# Editing an antibody Fv against a DivIVA domain protein

The surface covered by this antibody Fv combined hydrophobic helical faces, scattered charged side chains and a proline-containing loop. It belonged to a DivIVA domain protein from Streptosporangiaceae. All structures and binding effects described here were predicted by computation, and none was measured.

Target sequence: MFRPARFGMGYHEDEVDAFLDRVVATLRGTAEHPLTAQDVRDAMFTTVVLRTGYAIDEVDALLAEIAGLLERHGTPPCRQAVKRA

Starting design: VH: EVQLVESGGDLVKPGGSLKLSCAASGFTFSDYDMSWVRQTPDKRLEWVATIDSDGSYTYYPDTVKGRFTISRDNAKNTLYLQMSSLKSEDTAMYYCTREGEYGSDLDGAIAYWGQGTSVTVSS VL: NIMMTQSPSSLAVSAGEKVTMNCKSSQSASLQRLLSRLLAWYQQKPGQSPKLLIYWVSNRYSGVPDRFTGSGSGTDFTLTISSVQTEDLAVYYCHQGISYYPHTFGGGTKLEIK

Predicted starting complex, target first:
């Protein structure tokens, strides 16, 4: 997904991955608790140093793009009119 | 067998109104989100409207928002598209489509299309 | 808004030849990679409604011959027909979407058979 932050501060990979799972569910209309644009802007992740983490600039750029999408179009409503699991 | 049969397409003048219908059979209609997709004379496909399975939410692109209304009657297994303030750009073949099953591999894809009903907006 | 750009707009080949056509999404590579499992391809033969051909980038829909192969990643996707048959004369559309804008189609690639 993102380049590793080899010699500097990076975001905790599992935390970013878990948040992006919620983003995907929100954008697909499958999230029980959909994220708003502000939720995406407010997202915070543990930073790691001297360990493998995601490049901060790449994660921030993606989240800014997603927040822009949600702001322009609104948070999608949940599509769970039929419970499917 | 899933069947979607559109009707109500016609020749209308600009500014006019038209209501399309889609009769659905072969599946539990109230379980599925439904959409209208149109094909303009230059063969481009354009999404027009989506309605969720119980009718609680509707979605439109800006090109038709405020002029078109998608609705459904789950007791009659029928999908509708009410079109108002019609423009020449609305000339197209209108397809009734069933959204892929929520949460399945086909979610987001359109496996079932009707035969289409033709709308011509001309002065 | 997502834009899907297909190339070429048309091509003509002889039966038995290999055909490759392309689809590019206007979204960033990162966002497109996140959402790439929604990409689908449709075939529309003359006088018919579109038919689902490929979903989730590379999965053949029921009844689709194995000469049709979908591939790609990031923003760039490919439909390949390994040995074109005369019945493959059609326009091919790529397609992607998200919940509130669920269906964006490419402009199509028209395949003709010499």
């Amino acid at each position: 997904m993102f380049r590793p932050a080899r010699f500097g501060m990076g975001y905790h990979e599992d935390e970013v991955d878990a948040f992006l799972d919620r983003v995907v569910a929100t954008l697909r209309g499958t999230a029980e608790h959909p994220l708003t644009a502000q939720d995406v802007r407010d997202a915070m992740f543990t930073t790691v140093v001297l360990r493998t983490g995601y490049a901060i600039d790449e994660v921030d750029a993606l989240l800014a793009e997603i927040a822009g999408l949600l702001e322009r179009h609104g948070t999608p409503p949940c599509r769970q009119a039929v419970k499917r699991a | 067998e899933v069947q979607l049969v559109e009707s109500g397409g016609d020749l209308v003048k600009p500014g006019g109104s038209l209501k399309l219908s889609c009769a659905a059979s072969g599946f539990t209609f109230s379980d599925y989100d439904m959409s209208w997709v149109r094909q303009t004379p230059d063969k481009r496909l354009e999404w027009v409207a989506t309605i969720d399975s119980d009718g609680s939410y509707t979605y439109y692109p800006d090109t038709v928002k405020g002029r078109f209304t998608i609705s459904r009657d789950n007791a009659k297994n029928t999908l509708y598209l009410q079109m108002s303030s019609l423009k020449s750009e609305d000339t197209a073949m209108y397809y009734c489509t069933r959204e892929g099953e929520y949460g399945s591999d086909l979610d987001g894809a359109i496996a079932y299309w009707g035969q289409g009903t033709s709308v011509t907006v001309s002065s | 808004n997502i834009m899907m750009t297909q190339s070429p707009s048309s091509l003509a080949v002889s039966a038995g030849e290999k055909v490759t056509m392309n689809c590019k999404s206007s979204q960033s590579a990162s966002l497109q990679r996140l959402l790439s499992r929604l990409l689908a391809w449709y075939q529309q033969k003359p006088g018919q409604s579109p038919k689902l051909l490929i979903y989730w980038v590379s999965n053949r829909y029921s009844g689709v011959p194995d000469r049709f192969t979908g591939s790609g990643s990031g923003t760039d996707f490919t439909l390949t027909i390994s040995s074109v048959q005369t019945e493959d004369l059609a326009v091919y559309y790529c397609h992607q979407g998200i919940s509130y804008y669920p269906h964006t189609f490419g402009g199509g690639t028209k395949l003709e058979i010499k």

Binder residues carry the prefix H: (heavy chain) or L: (light chain), and target residues carry none. Numbering is sequential along each chain and follows no antibody convention. Each round edited the best design so far, the incumbent, and was compared with it.

## Round 1: L:Leu34 and L:Leu38

Methionine in place of L:Leu34, with alanine in place of L:Leu38, had a strongly negative predicted effect. In CDR-L1, L:Leu34 had rested against Met1 and Val24, and L:Leu38 against Arg28. The variant could not be placed reliably on the target. Either the more flexible methionine or the shorter alanine may have loosened the fit.

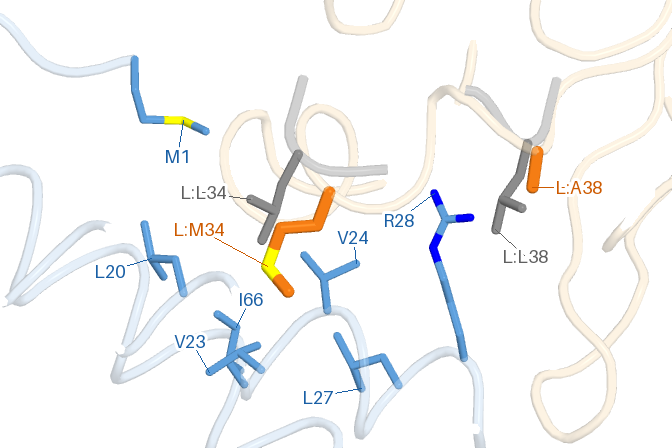
L:Leu34Met and L:Leu38Ala near Met1, Val24 and Arg28, overlaid on the earlier pose, with old side chains gray, new ones orange and target residues blue. Throughout, dashed lines are the polar contacts of just the one model drawn; the text counts only contacts that most of the models share.

## Round 2: H:Ser53 and L:Arg33

With leucine in place of H:Ser53 and lysine in place of L:Arg33, the design was expected to be a weaker binder. The CDR-H2 serine had only grazed Ala81, while the CDR-L1 arginine had hydrogen-bonded to the Met1 backbone. Lysine keeps the charge but has less reach. With no dependable pose, neither edit could be singled out.

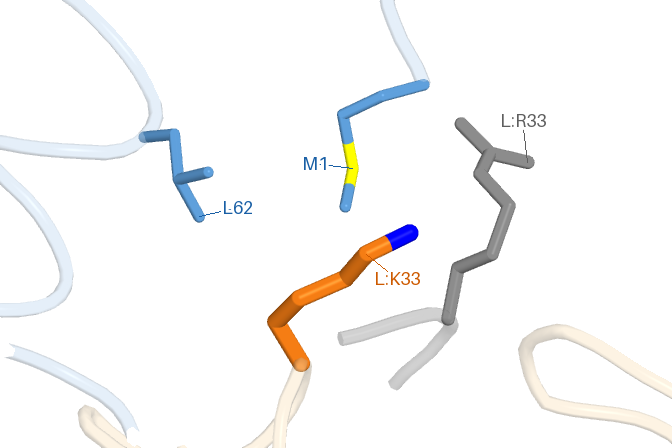
L:Arg33Lys near Met1 and Leu62, overlaid on the earlier pose.

## Round 3: L:Ser28 and L:Tyr100

The predicted effect of tyrosine in place of L:Ser28 and phenylalanine in place of L:Tyr100 was negative. The serine had hydrogen-bonded to Glu65, and the CDR-L3 tyrosine had lain against His73 and Pro76. The new binding mode was uncertain, though a bulky ring would probably struggle to reproduce serine's short-range bond.

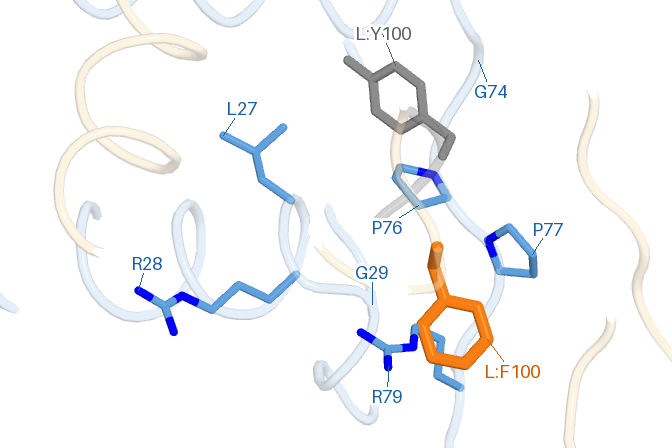
L:Tyr100Phe near Pro76, Pro77 and Arg79, overlaid on the earlier pose.

## Round 4: L:Leu38

Proline in place of L:Leu38 gave what was expected to be a weaker binder. The leucine had touched Arg28, and no trustworthy pose emerged without it. Proline restricts the backbone and lacks an amide hydrogen, so it may have distorted CDR-L1.

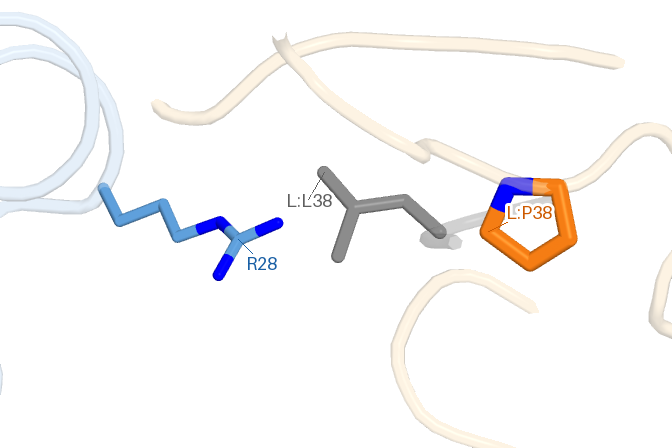
L:Leu38Pro beside Arg28.

## Round 5: L:Leu34

Tyrosine in place of L:Leu34 also had a negative predicted effect, and left the pose unresolved. The site beside Met1 and Val24 apparently suited a compact, branched hydrocarbon better than a large ring with a polar tip.

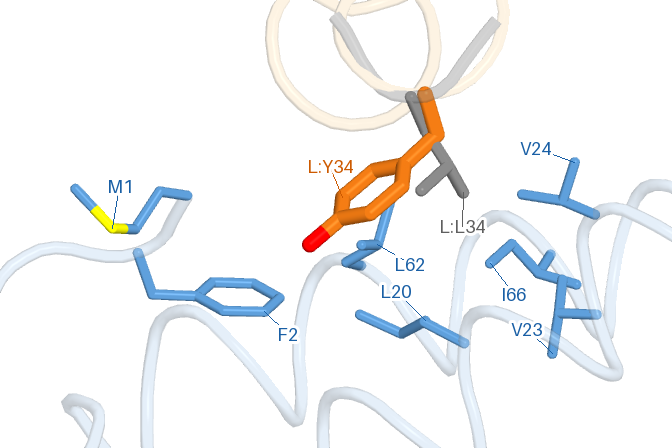
L:Leu34Tyr among Met1, Leu20, Val23 and Val24.

## Round 6: L:Gln27 and L:Gly97

With asparagine in place of L:Gln27 and valine in place of L:Gly97, the Fv was expected to be a stronger binder, and it became the incumbent. Neither original residue had touched the target consistently. The asparagine, in CDR-L1, just brushed Glu65, and the valine, in CDR-L3, made no lasting contact.

Elsewhere, L:Ser28 gained a backbone hydrogen bond to Glu65 and L:Tyr100 reached Arg79. L:Leu38 and L:Ser99 lost their packing against Arg28, and L:Ser99 its backbone-to-backbone bond with Leu27. The benefit may have come indirectly, through loop shape, and could not be assigned to one edit.

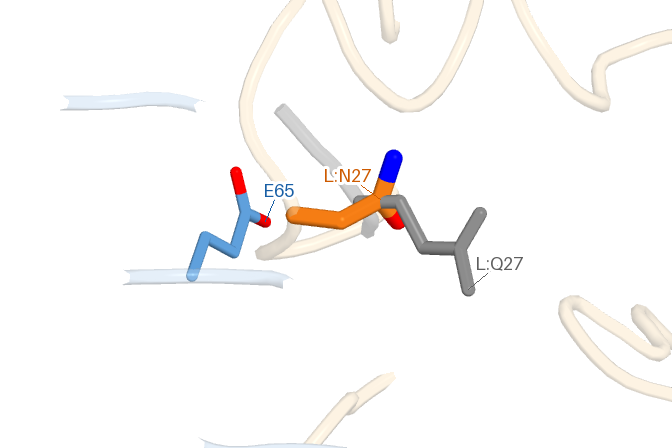
L:Gln27Asn beside Glu65.

## Round 7: H:Asp33, H:Tyr102 and L:Ile98

Serine in place of H:Asp33, arginine in place of H:Tyr102 and tyrosine in place of L:Ile98 together had a large negative predicted effect. The CDR-H1 aspartate had formed a salt bridge with Arg79, the CDR-H3 tyrosine had covered Thr30, Arg79 and Gln80, and the CDR-L3 isoleucine had skimmed Leu69. No convincing pose remained. Removing an acid and adding a base near Arg79 plausibly contributed.

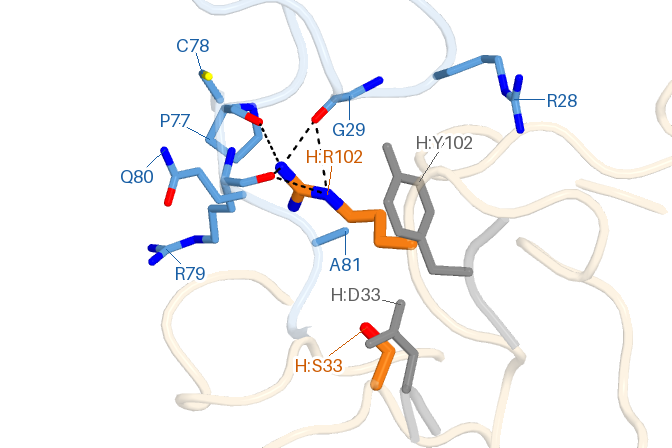
H:Tyr102Arg and H:Asp33Ser around Arg79, Gln80 and Ala81.

## Round 8: L:Leu34 and L:Ser99

A much weaker binder was expected with asparagine in place of L:Leu34 and glycine in place of L:Ser99. The leucine had packed against Val24, while the CDR-L3 serine had touched Leu27 and hydrogen-bonded to its backbone. The pose became uncertain. A polar amide suits a hydrophobic patch poorly, and glycine has no hydroxyl, so either edit could have been costly.

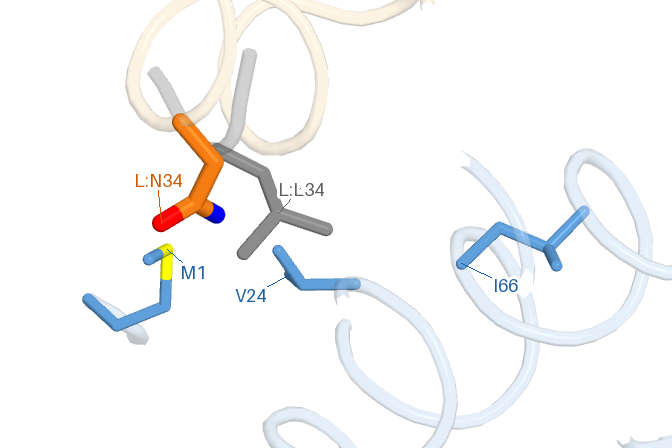
L:Leu34Asn near Met1, Val24 and Ile66, overlaid on the earlier pose.

## Round 9: H:Asp107 and L:Ser30

For asparagine in place of H:Asp107 and tyrosine in place of L:Ser30, the predicted effect was negative. In CDR-H3, the salt bridge to Arg79 became a neutral hydrogen bond, with added contacts to Arg28. In CDR-L1, the tyrosine extended serine's contact with Leu62 to Glu58 and Ala61. However, the pose shifted, separating H:Tyr59 from Pro77 and breaking the L:Ser28 backbone bond to Glu65. The extra contacts apparently did not compensate.

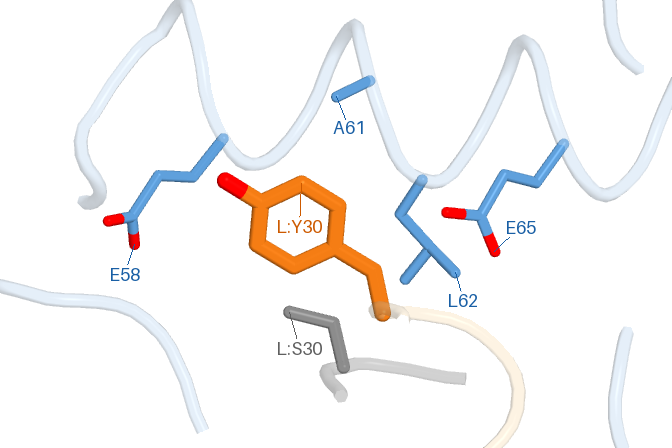
L:Ser30Tyr beside Glu58, Ala61, Leu62 and Glu65.

## Round 10: H:Asp54 and H:Glu101

Arginine in place of H:Asp54, with tryptophan in place of H:Glu101, was expected to make a weaker binder. Neither acid had held a steady contact. The CDR-H2 arginine hydrogen-bonded to Gln80 and the CDR-H3 tryptophan lay on Val82 and Lys83, but the salt bridge from H:Asp33 to Arg79 disappeared, as did a hydrogen bond from H:Ser53 to Lys83. Making the binder more positive beside this basic stretch may have outweighed the gains.

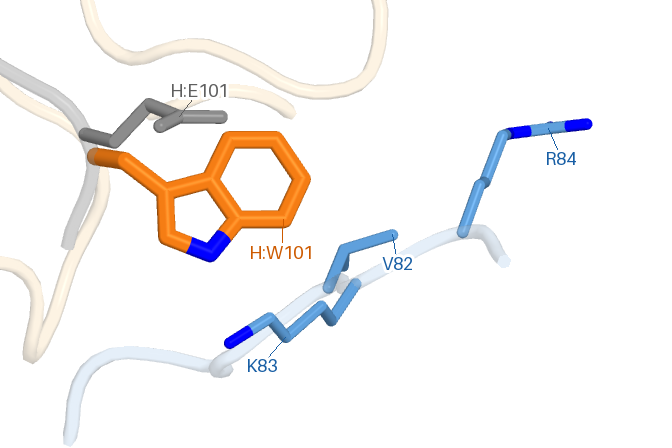
H:Glu101Trp beside Val82, Lys83 and Arg84.

## Round 11: L:Leu31

Histidine in place of L:Leu31 had a sharply negative predicted effect. This CDR-L1 leucine had nestled against Leu62, Glu65 and Ile66, and the variant found no reliable pose. A flat, polar ring was probably a poor match for that largely hydrophobic helical face.

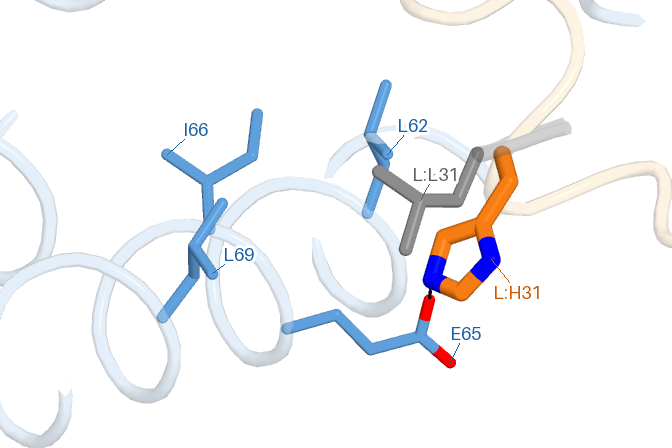
L:Leu31His among Leu62, Glu65, Ile66 and Leu69.

## Round 12: L:Asn27

With arginine in place of L:Asn27, the design was expected to be a far weaker binder. The asparagine had only brushed Glu65. Although arginine could in principle pair with that acid, no credible pose was obtained, and the contacts did not explain so large a loss.

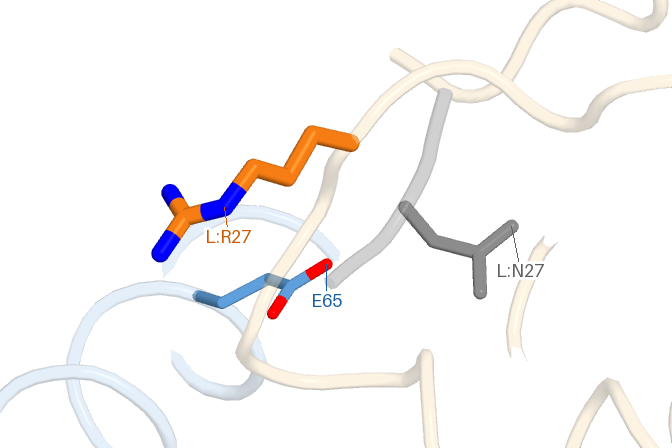
L:Asn27Arg near Glu65, overlaid on the earlier pose.

## Round 13: H:Tyr102

Leucine in place of H:Tyr102 had a positive predicted effect and was carried forward. Where tyrosine had covered Thr30, Arg79 and Gln80, leucine settled against Arg79 and Ala81. H:Asp54 gained a hydrogen bond to Gln80 and H:Glu101 reached Val82, although H:Ser53 lost its bond to Lys83. The smaller side chain may have let its neighbors approach the target while still covering the hydrocarbon stem of Arg79.

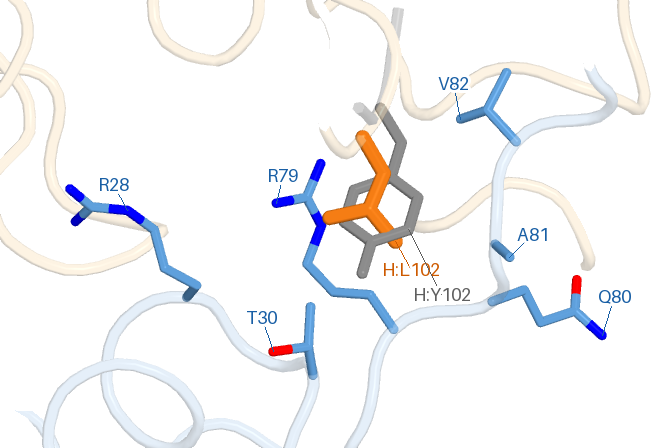
H:Tyr102Leu near Thr30, Arg79, Gln80 and Ala81.

## Round 14: L:Leu38 and L:Ser99

The predicted effect was strongly negative for tyrosine in place of L:Leu38 and valine in place of L:Ser99. Tyrosine reached Arg28, which the leucine no longer held, and H:Asp107 gained a salt bridge to that arginine. Valine still touched Leu27 but, lacking a hydroxyl, lost serine's hydrogen bond to its backbone. Bonds from H:Asp54 to Gln80 and from the L:Ser28 backbone to Glu65 also vanished. These polar losses may have dominated.

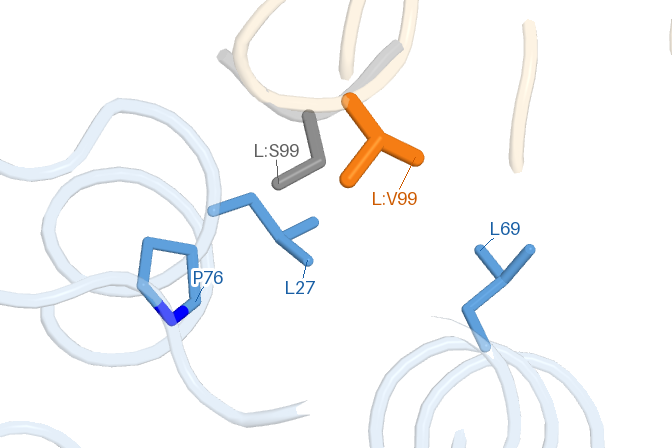
L:Ser99Val near Leu27, Leu69 and Pro76.

## Round 15: H:Leu102 and L:Pro102

Isoleucine in place of H:Leu102 and aspartate in place of L:Pro102 yielded a design expected to be a weaker binder. Isoleucine kept Arg79 but exchanged Ala81 for Gln80. The aspartate, in CDR-L3, retained proline's contact with His73 and added a hydrogen bond. Both neighboring contacts gained in round 13 were lost, along with that between H:Tyr59 and Pro77. Isoleucine's different branching may have mattered, but its effect was not isolated.

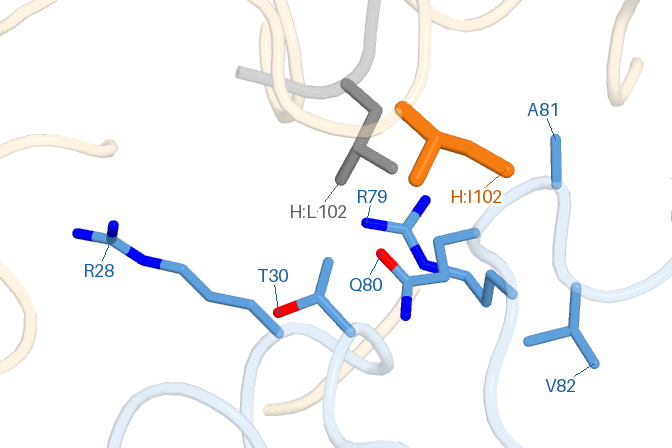
H:Leu102Ile near Arg79, Gln80 and Ala81.

## Round 16: L:Leu38, L:Ile98 and L:Pro102

Tyrosine in place of L:Leu38, asparagine in place of L:Ile98 and leucine in place of L:Pro102 had a positive predicted effect, giving a new incumbent. Tyrosine again supplied the missing contact with Arg28, and H:Asp107 again bridged to that arginine. Asparagine packed against Leu69, whereas isoleucine had made a backbone hydrogen bond to Arg28. Leucine kept proline's contact with His73. A few contacts lapsed, including that between L:Leu31 and Ile66.

No edit could take sole credit. Since tyrosine at L:38 was tolerated here, valine at L:99 was the likelier cause of the loss in round 14.

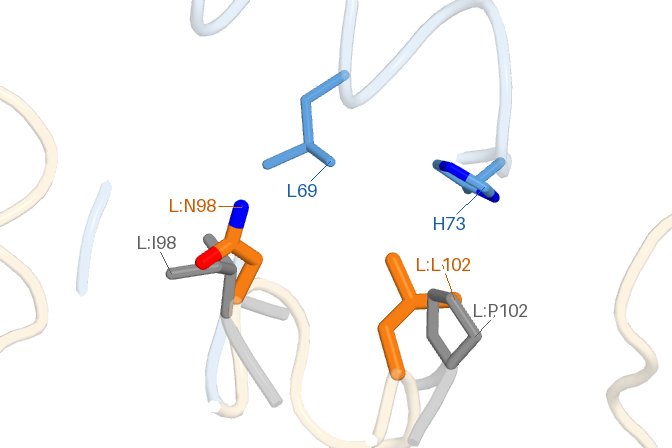
L:Ile98Asn and L:Pro102Leu beside Leu69 and His73.

## The resulting design

The best design overall combined the edits of rounds 6, 13 and 16: H:Leu102, L:Asn27, L:Tyr38, L:Val97, L:Asn98 and L:Leu102. It was expected to be a much stronger binder than the starting Fv, and its interface was modelled with confidence.

Final design: VH: EVQLVESGGDLVKPGGSLKLSCAASGFTFSDYDMSWVRQTPDKRLEWVATIDSDGSYTYYPDTVKGRFTISRDNAKNTLYLQMSSLKSEDTAMYYCTREGELGSDLDGAIAYWGQGTSVTVSS VL: NIMMTQSPSSLAVSAGEKVTMNCKSSNSASLQRLLSRYLAWYQQKPGQSPKLLIYWVSNRYSGVPDRFTGSGSGTDFTLTISSVQTEDLAVYYCHQVNSYYLHTFGGGTKLEIK

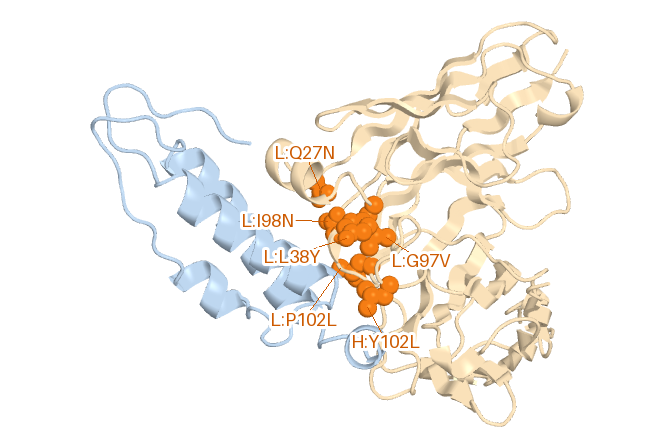
The whole final complex, with the target pale blue, the binder pale orange and side chains that differ from the start as orange spheres.

## What this target wants from a binder

The predictions favored leucines on the hydrophobic helical faces, with L:Leu31 against Leu62 and L:Leu34 against Leu20 and Val24. Around the target's arginines they favored acids together with close packing: H:Asp33 and H:Asp107 paired with Arg79, H:Leu102 covered it, and H:Asp107 and L:Tyr38 engaged Arg28. Tyrosines at H:57, H:59 and L:101 lay against Pro76 and Pro77, and the small, polar L:Ser28 bonded to Glu65. Serine at L:99 also seemed worth keeping, although it was never changed alone.

The single edits argued against histidine at L:31, tyrosine at L:34, proline at L:38 and arginine at L:27. The combined edits suggested, less firmly, avoiding lost acids or added positive charge near Arg79. New contacts alone did not ensure stronger predicted binding, particularly when they came at the cost of existing salt bridges or hydrogen bonds.